Side-chain chemistry of a minibinder against HpaR

A protein surface that mixes charged side chains with an exposed aromatic ring poses a chemical problem: a binder must cover the nonpolar parts while offering polar groups partners as good as the water they lose. The site here is such a surface, on the homoprotocatechuate degradation regulator HpaR from Sphingomonadaceae, and the binder is a 90-residue minibinder. All structures and outcomes below are model predictions, plausible but not checked by experiment.

Target sequence: MAKAKTGMTRYSESLAGTLLAAREAVMAPIRPILREANVTEQQWRVLRVLADVEELDASSIAKEALLYAPTVTRILRELVDRQWVVRRIDPNDGRRSVISISDEGQRLVQGTATHTLPMLSAYADVFGEQRLRDFIAEARALAKALERFAPDR

Starting binder sequence: MTPAERLLRFLEFMERNGYSERLKRNIREAQAAGEPGSSIMDPRDVDDMLAGARADPEAVLPHAGRFFADAAAFLSPEEARRILEEFRRR

This is the structural model for those sequences.
Amino acid sequence: MAKAKTGMTRYSESLAGTLLAAREAVMAPIRPILREANVTEQQWRVLRVLADVEELDASSIAKEALLYAPTVTRILRELVDRQWVVRRIDPNDGRRSVISISDEGQRLVQGTATHTLPMLSAYADVFGEQRLRDFIAEARALAKALERFAPDR
Amino acid sequence: MTPAERLLRFLEFMERNGYSERLKRNIREAQAAGEPGSSIMDPRDVDDMLAGARADPEAVLPHAGRFFADAAAFLSPEEARRILEEFRRR
């Protein structure tokens, strides 16, 4: 909501508000699809990360999925229980575990993607495919440049 | 006292004094209302952070800054300030 009376830029037009609005616009059509697949957004983020790699440890999953490490611990337990991921002990370090998506988890991701990919394609059609790629590149560059201001290094 | 030990004590303080339940309720209410940005945190993340800190506070410490920054979206600045002041008195 804009508050021109304060003399500040309207929040919806500020950097933080703009990014929030953009994220919500991207995710709003996706959420019903995830609900129909009986997958939470957090579970989906973890599955999407694992679908792109052969295996990954929990700390790397937390980093890539942008989730707290303790949350990843819960999510992985849930996904193992649903047989969508498998967890095994690193043969080179008996106390380290690695996680990979199972065949059933891959089928879940691909089946859900049947519905999410047309939506993402529609975004590219409306906004412009190259324009969308440029936006993503700039957003990643912004996030990287601003890491120096993170309060708890 | 190490920063990781201070984090654990703060999360336990939050839980003991009902602030964890207030935070979870605020998240759920924001999500039910469809408020923009309410999906940045799941109420269960609040419980996960405490459980993780009890098991290994050093492993959780790198996530604390982001967790509290996200949680601040669901508390007024005044509430956040009062919670911190109350913790410091103890």
């Amino acid at each position: 909501m804009a508050k021109a009376k304060t003399g500040m830029t309207r929040y919806s037009e500020s950097l933080a508000g703009t990014l929030l609005a953009a994220r919500e616009a991207v995710m709003a059509p996706i959420r019903p699809i995830l609900r129909e697949a009986n997958v939470t957004e957090q579970q989906w983020r973890v599955l999407r990360v694992l679908a792109d790699v052969e295996e990954l440890d929990a700390s790397s999953i937390a980093k890539e999925a942008l989730l707290y490490a303790p949350t990843v611990t819960r999510i992985l337990r849930e996904l193992v229980d649903r047989q969508w991921v498998v967890r095994r002990i690193d043969p080179n370090d008996g106390r380290r575990s690695v996680i990979s998506i199972s065949d059933e988890g891959q089928r879940l991701v691909q089946g859900t993607a049947t519905h999410t990919l047309p939506m993402l394609s529609a975004y590219a059609d409306v906004f412009g495919e190259q324009r969308l790629r440029d936006f993503i590149a700039e957003a990643r560059a912004l996030a990287k440049a601003l890491e120096r201001f993170a309060p708890d290094r | 006292m190490t920063p990781a030990e201070r984090l654990l004590r703060f999360l336990e303080f939050m839980e003991r004094n009902g602030y964890s339940e207030r935070l979870k309720r605020n998240i759920r209410e924001a999500q039910a209302a469809g408020e923009p940005g309410s999906s940045i945190m799941d109420p269960r993340d609040v419980d996960d952070m405490l459980a993780g800190a009890r098991a290994d506070p050093e492993a959780v410490l790198p996530h604390a800054g982001r967790f509290f920054a996200d949680a601040a979206a669901f508390l007024s600045p005044e509430e956040a300030r009062r919670i911190l002041e109350e913790f410091r008195r103890r």

At the start, binder helices 3 and 4 lie against the target's loop residue Tyr68 and the helix that follows it, bearing Pro70, Thr71 and Arg74. The binder loop before helix 3 reaches target Arg23, Glu24, Arg31 and Gln42. Every mutation is in the binder, and each mutant is built on and compared with the reference, the best design so far.

The mutant p.Asp42Lys ranks far lower than the starting design and is discarded. Binder Asp42, in the loop, rests against target Gln42, whereas with lysine the model cannot place the binder reliably. Reversing the charge near an arginine-rich surface plausibly introduces repulsion.

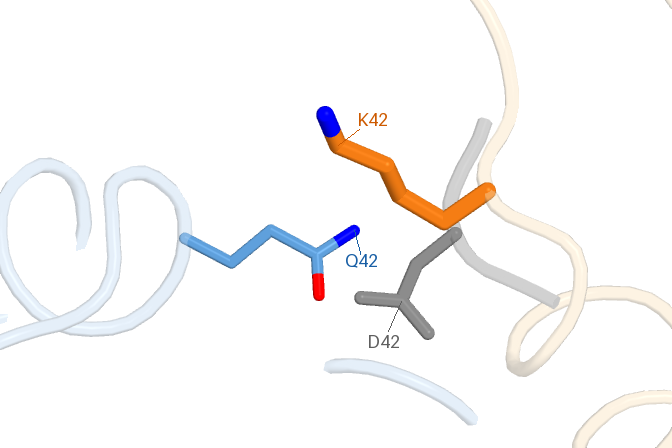
The site of p.Asp42Lys with target Gln42; in close-ups the old side chain is gray, the new one orange and target residues blue. Here and below, any dashes link polar atoms that lie close in one sampled model; the discussion ignores those that don't recur across predictions.

The pair p.Ile40Leu/p.His63Asp is predicted to strengthen binding and becomes the reference. Loop residue Ile40 had no lasting contact, while leucine reaches target Leu20. In helix 4, His63 lay against target Tyr68 and Ala69; aspartate keeps the tyrosine contact and hydrogen-bonds to the Ala69 backbone. Binder Arg66 also gains a bond to the target Leu67 backbone and is no longer close to the like charge of target Arg45. Either mutation could be responsible for the gain.

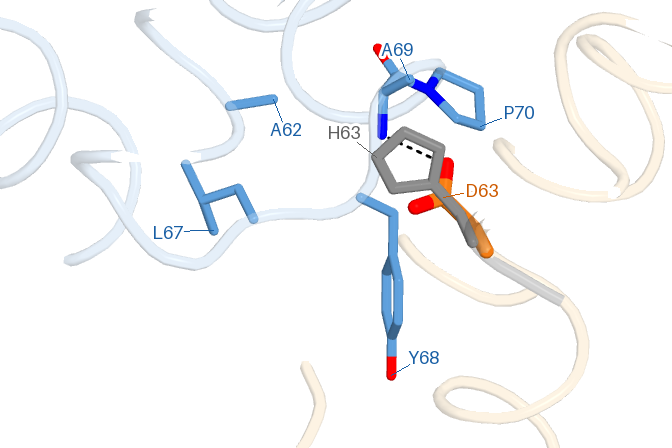
The site of p.His63Asp with target Ala62, Leu67, Tyr68, Ala69 and Pro70.

For p.Pro36Ser/p.Asp48Ala/p.Asp63Leu, predicted affinity decreases sharply, and the reference stays. No dependable arrangement of the complex emerges. Alanine cannot reproduce the hydrogen bond to target Thr71 or the salt bridge to Arg74 made by Asp48 in helix 3, and leucine cannot bond to the Ala69 backbone. Loop residue Pro36 only grazed target Glu24, but may have stiffened the chain. These possible costs cannot be separated.

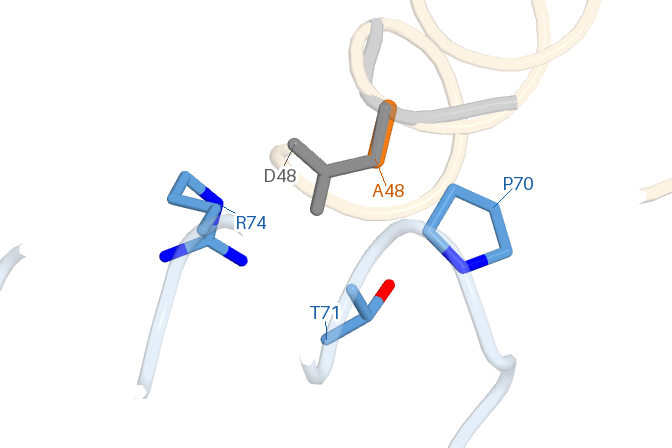
The site of p.Asp48Ala with target Pro70, Thr71 and Arg74, the mutant overlaid on the reference pose.

The mutant p.Met41Gln/p.Met49Leu ranks much worse and is dropped. In the loop, Met41 lay on target Tyr68, which glutamine only brushes. In helix 3, Met49 covered both Tyr68 and Pro70, but the shorter, branched leucine reaches only the tyrosine. Binder Leu40 gains contact with target Arg23, yet thinner coverage of the nonpolar patch may outweigh it.

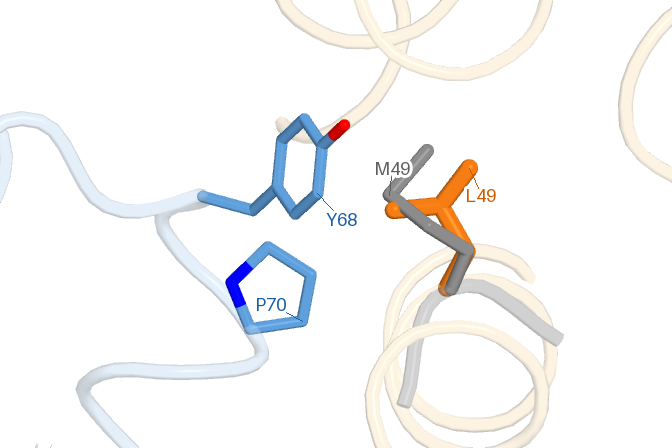
The site of p.Met49Leu with target Tyr68 and Pro70.

On its own, p.Asp63Ile is predicted to be strongly deleterious, so aspartate stays. Isoleucine sits against target Tyr68 and Pro70 but cannot hydrogen-bond to the Ala69 backbone. The binder also loses the Asp45 salt bridge to target Arg74, the Val60 contact with Pro70 and the Arg66 bond to Leu67. This suggests that a small polar group here seats the surrounding interface better than hydrophobic bulk.

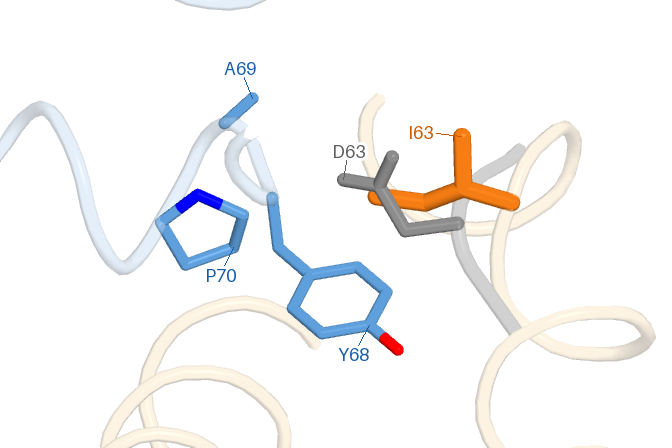
The site of p.Asp63Ile with target Tyr68, Ala69 and Pro70.

With p.Pro36Ser/p.Asp48Glu, the design ranks far lower and is set aside. Its position on the target becomes uncertain. Glutamate keeps the charge of Asp48, but its extra methylene may carry the carboxylate past the spot where it meets both target Thr71 and Arg74. The lost loop proline is another possible cause.

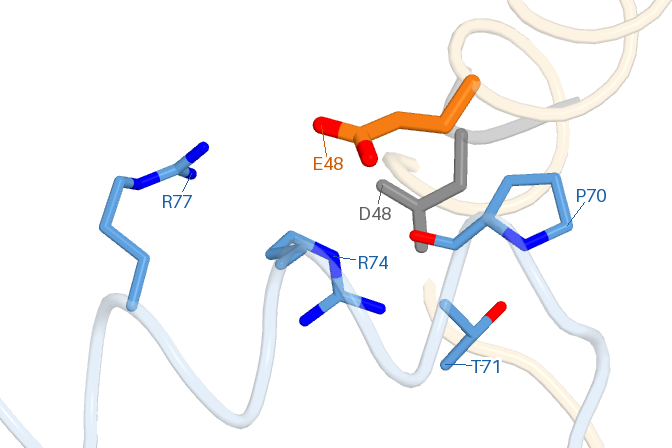
The site of p.Asp48Glu with target Pro70, Thr71, Arg74 and Arg77.

The combination p.Asp48Glu/p.Val60Asp is predicted to weaken binding greatly and is not kept. Again the model finds no convincing complex. Val60, in helix 4, offered target Pro70 a nonpolar surface, for which a carboxylate is a poor substitute. Recurring losses with Glu48 cast suspicion on it, although it never appears alone.

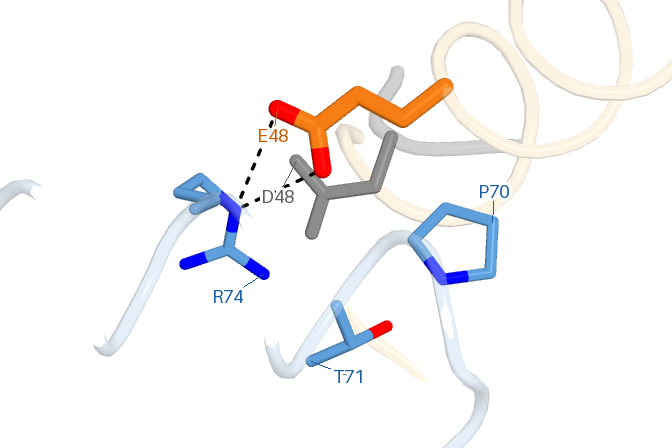
The site of p.Asp48Glu with target Pro70, Thr71 and Arg74.

The single mutation p.Glu35Arg ranks higher and is carried into the reference. Neither side chain at this loop position holds a steady contact with the target, and binder Met41 actually slips away from target Tyr68. The contacts do not explain the improvement.

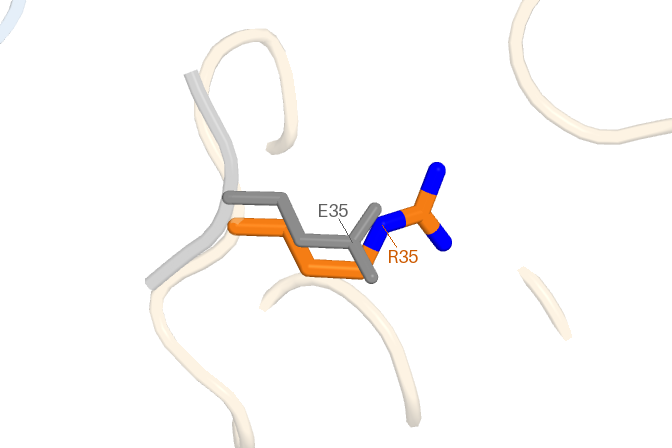
The site of p.Glu35Arg, with no target residue near enough to draw.

Predicted affinity decreases with p.Met41Trp, which is rejected. Tryptophan only skims target Tyr68, as methionine now does, so the large ring adds little. Binder Leu40 picks up target Arg23, while Ser39 loses its hydrogen bond to that arginine. The bulk seems to disturb the loop without finding a place to fit.

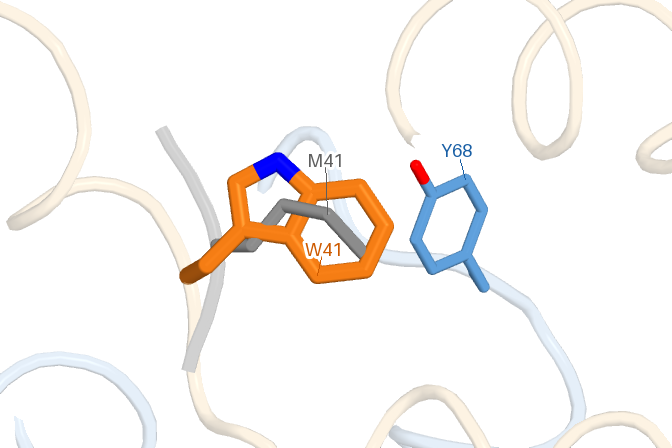
The site of p.Met41Trp with target Tyr68.

The mutant p.Met41Trp/p.Val60Glu ranks far worse, leaving the reference unchanged. Trp41 makes no lasting target contact, and binder Asp45 and Arg66 both stop pressing on target Tyr68. Glu60 still touches Pro70, as valine did. Since the drop exceeds that for tryptophan alone, a charge against the proline ring probably adds its own penalty.

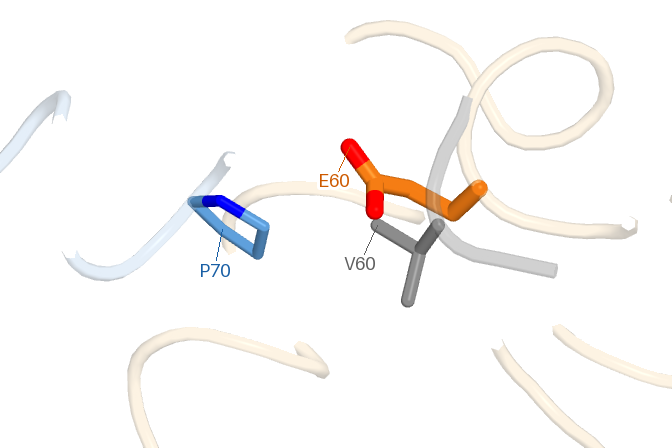
The site of p.Val60Glu with target Pro70.

Together, p.Gly52Ala/p.Arg66Ala are predicted to be deleterious and are not retained. In helix 3, the new methyl at position 52 meets target Pro70, which glycine scarcely reached, and binder Met41 returns to Tyr68. However, Ala66 gives up the arginine's bond to the target Leu67 backbone and most of its contact with Tyr68. Binder Asp48 also loses Thr71, and Asp42 leaves target Gln42. The added nonpolar contact apparently does not repay these losses.

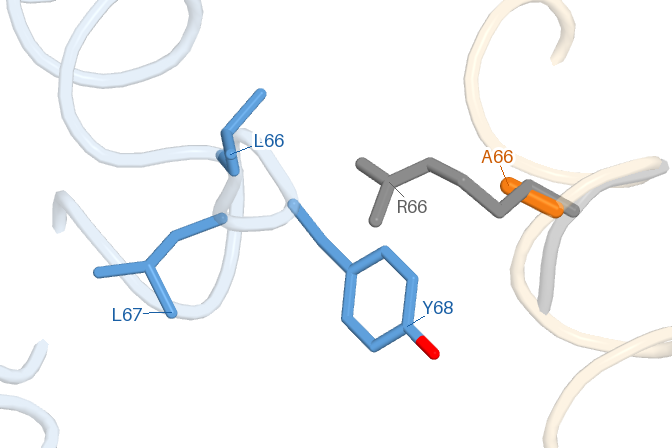
The site of p.Arg66Ala with target Leu66, Leu67 and Tyr68.

The triple mutant p.Ile27Val/p.Ser39Ala/p.Met41Gln ranks better and takes over as the reference. Position 27, in helix 2, has no steady target contact before or after, but the loop finds different partners. Ser39 hydrogen-bonded to target Arg23, Glu24 and Arg31; Ala39 instead lies on Tyr68 and bonds through its backbone to Gln42. Gln41, replacing a methionine that hardly reached Tyr68, hydrogen-bonds to target Glu41 and rests against it and Gln42.

Nearby, the backbones of binder Gly34 and Ser38 bond to target Arg31 and Arg45 respectively, Pro36 settles on Arg31, and Asp42 leaves target Gln42. The rearranged loop is a plausible source of the gain, though no single mutation can be credited. Gln41 also appeared in the poorly ranked mutant with Leu49, so its value may depend on its surroundings.

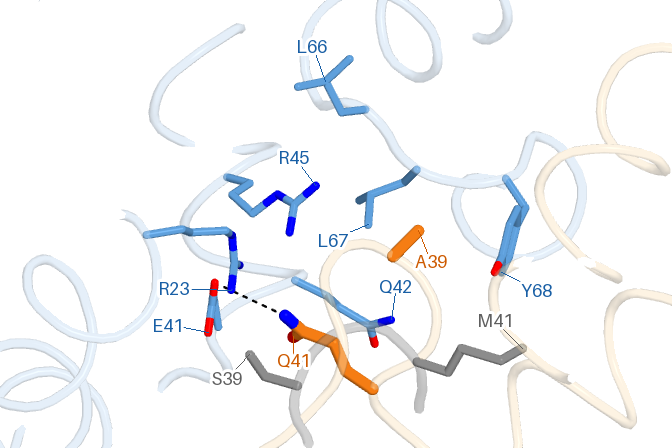
The sites of p.Ser39Ala/p.Met41Gln with target Arg23, Glu41, Gln42, Arg45, Leu66, Leu67 and Tyr68, the previous binder overlaid on the new pose.

For p.Arg66Lys/p.Phe67Gln/p.Asp70Glu, binding is predicted to weaken severely, and the reference stands. The model no longer settles on a binding mode. All three original helix 4 residues engaged target Tyr68: Arg66 and Phe67 by lying against it, Asp70 through a hydrogen bond. Arg66 also bonded to the target Leu66 and Leu67 backbones. The charges are preserved, so the lost guanidinium geometry, aromatic surface or precise reach may be what matters.

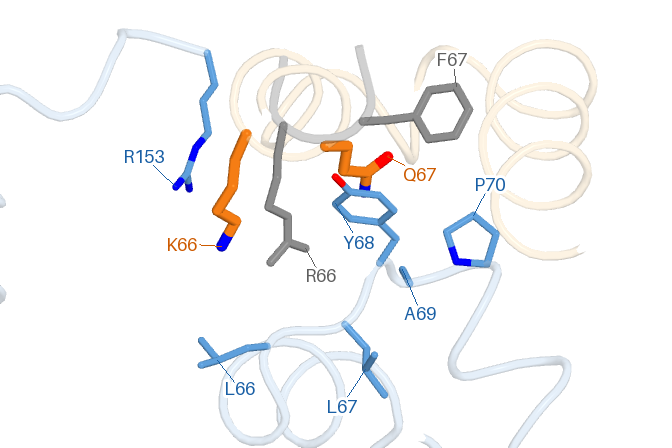
The sites of p.Arg66Lys/p.Phe67Gln with target Leu66, Leu67, Tyr68, Ala69, Pro70 and Arg153.

The mutant p.Ala55Glu ranks lower and is discarded. Neither residue at this helix 3 position makes a steady target contact, yet the loop shifts. Binder Gly34 and Pro36 release target Arg31, and Ser38 releases Arg45. In exchange, binder Pro36, Gln41 and Asp42 meet target Glu24, Arg23 and Gln42 respectively. This arrangement seems less favorable, but how the glutamate causes it is unclear.

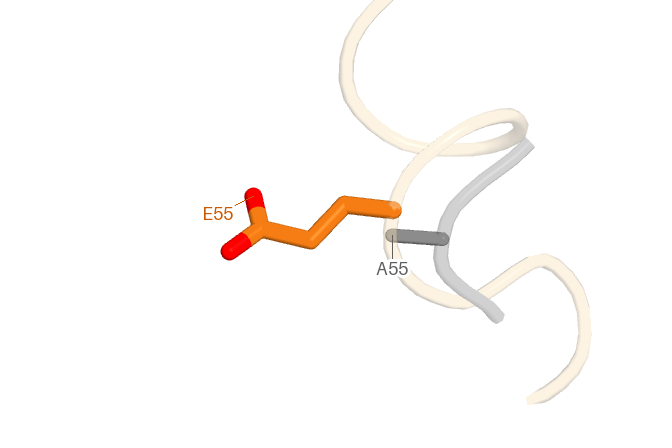
The site of p.Ala55Glu, with no target residue near enough to draw.

A large decrease in predicted affinity follows p.Pro36Asn/p.Asp45His, which is rejected. In helix 3, His45 keeps the aspartate's contacts with target Gln42 and Tyr68 and adds Thr71, but forfeits the salt bridge to Arg74. Asn36 leaves target Arg31 and only grazes Glu24, while the backbone bonds from binder Gly34, Ser38 and Ala39 disappear. Both the lost charge and a looser loop could contribute.

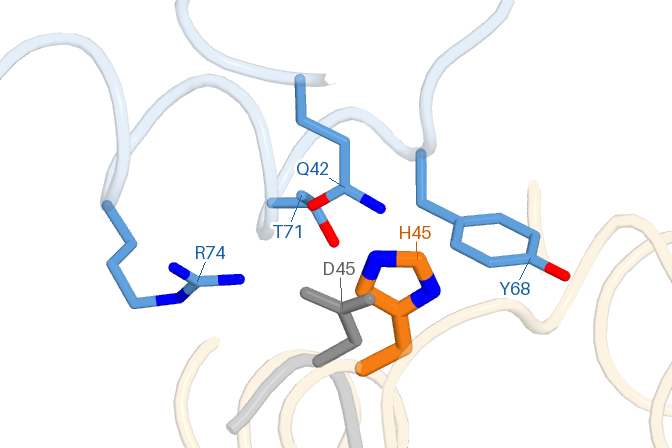
The site of p.Asp45His with target Gln42, Tyr68, Thr71 and Arg74.

With p.Arg44Pro/p.Phe67Leu, the design ranks much lower and is not adopted. The binder cannot be positioned with any certainty. Arg44 lay against target Arg74 despite their like charges and formed a salt bridge with Glu78; proline removes that bridge and may distort helix 3. Leucine, meanwhile, lacks the aromatic face that Phe67 offered Tyr68. Either change could account for the result.

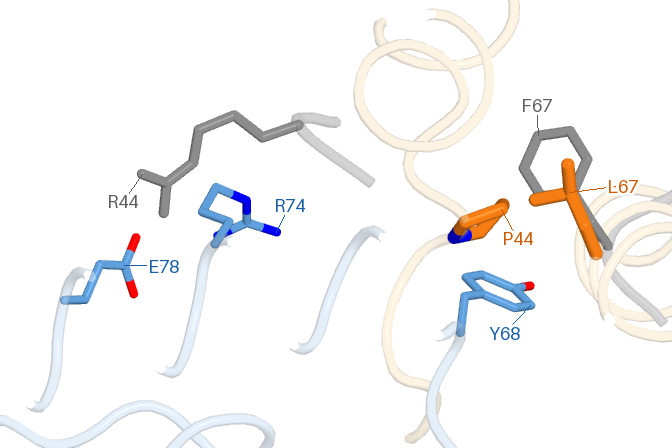
The sites of p.Arg44Pro/p.Phe67Leu with target Tyr68, Arg74 and Glu78, the mutant overlaid on the reference pose.

The best design overall is therefore p.Ile27Val/p.Glu35Arg/p.Ser39Ala/p.Ile40Leu/p.Met41Gln/p.His63Asp. It ranks far higher than the start, and its interface is modelled with confidence. In this complex, binder Leu40 lies on target Tyr68, and binder Pro62 touches target Arg153.

Final binder sequence: MTPAERLLRFLEFMERNGYSERLKRNVREAQAAGRPGSALQDPRDVDDMLAGARADPEAVLPDAGRFFADAAAFLSPEEARRILEEFRRR

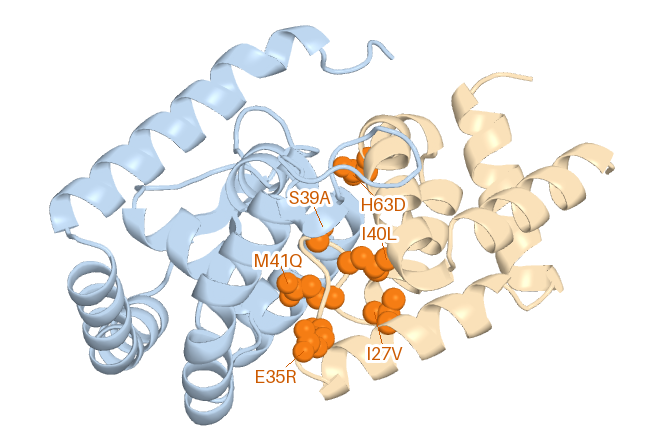
The whole final complex, with the target pale blue, the binder pale orange and side chains that differ from the start as orange spheres.

The predictions favor a binder that surrounds target Tyr68 and Pro70 with nonpolar surface, supplied here by Ala39, Leu40, Met49, Val60 and Phe67. Around that patch they favor well-placed polar groups: Asp63 and Arg66 for the exposed target backbone, Asp70 for the tyrosine, short carboxylates at 45 and 48 for Arg74, and Arg44 for Glu78. The preferred loop keeps Pro36, offers backbone bonds to target Arg31, Gln42 and Arg45, and presents a glutamine to target Glu41.

Single mutants argue against lysine at binder position 42, isoleucine at 63, tryptophan at 41 and glutamate at 55. Evidence from combined mutations is less direct, but it disfavors acids at 60, replacing Pro36, and even conservative exchanges among the residues facing target Tyr68 and Arg74.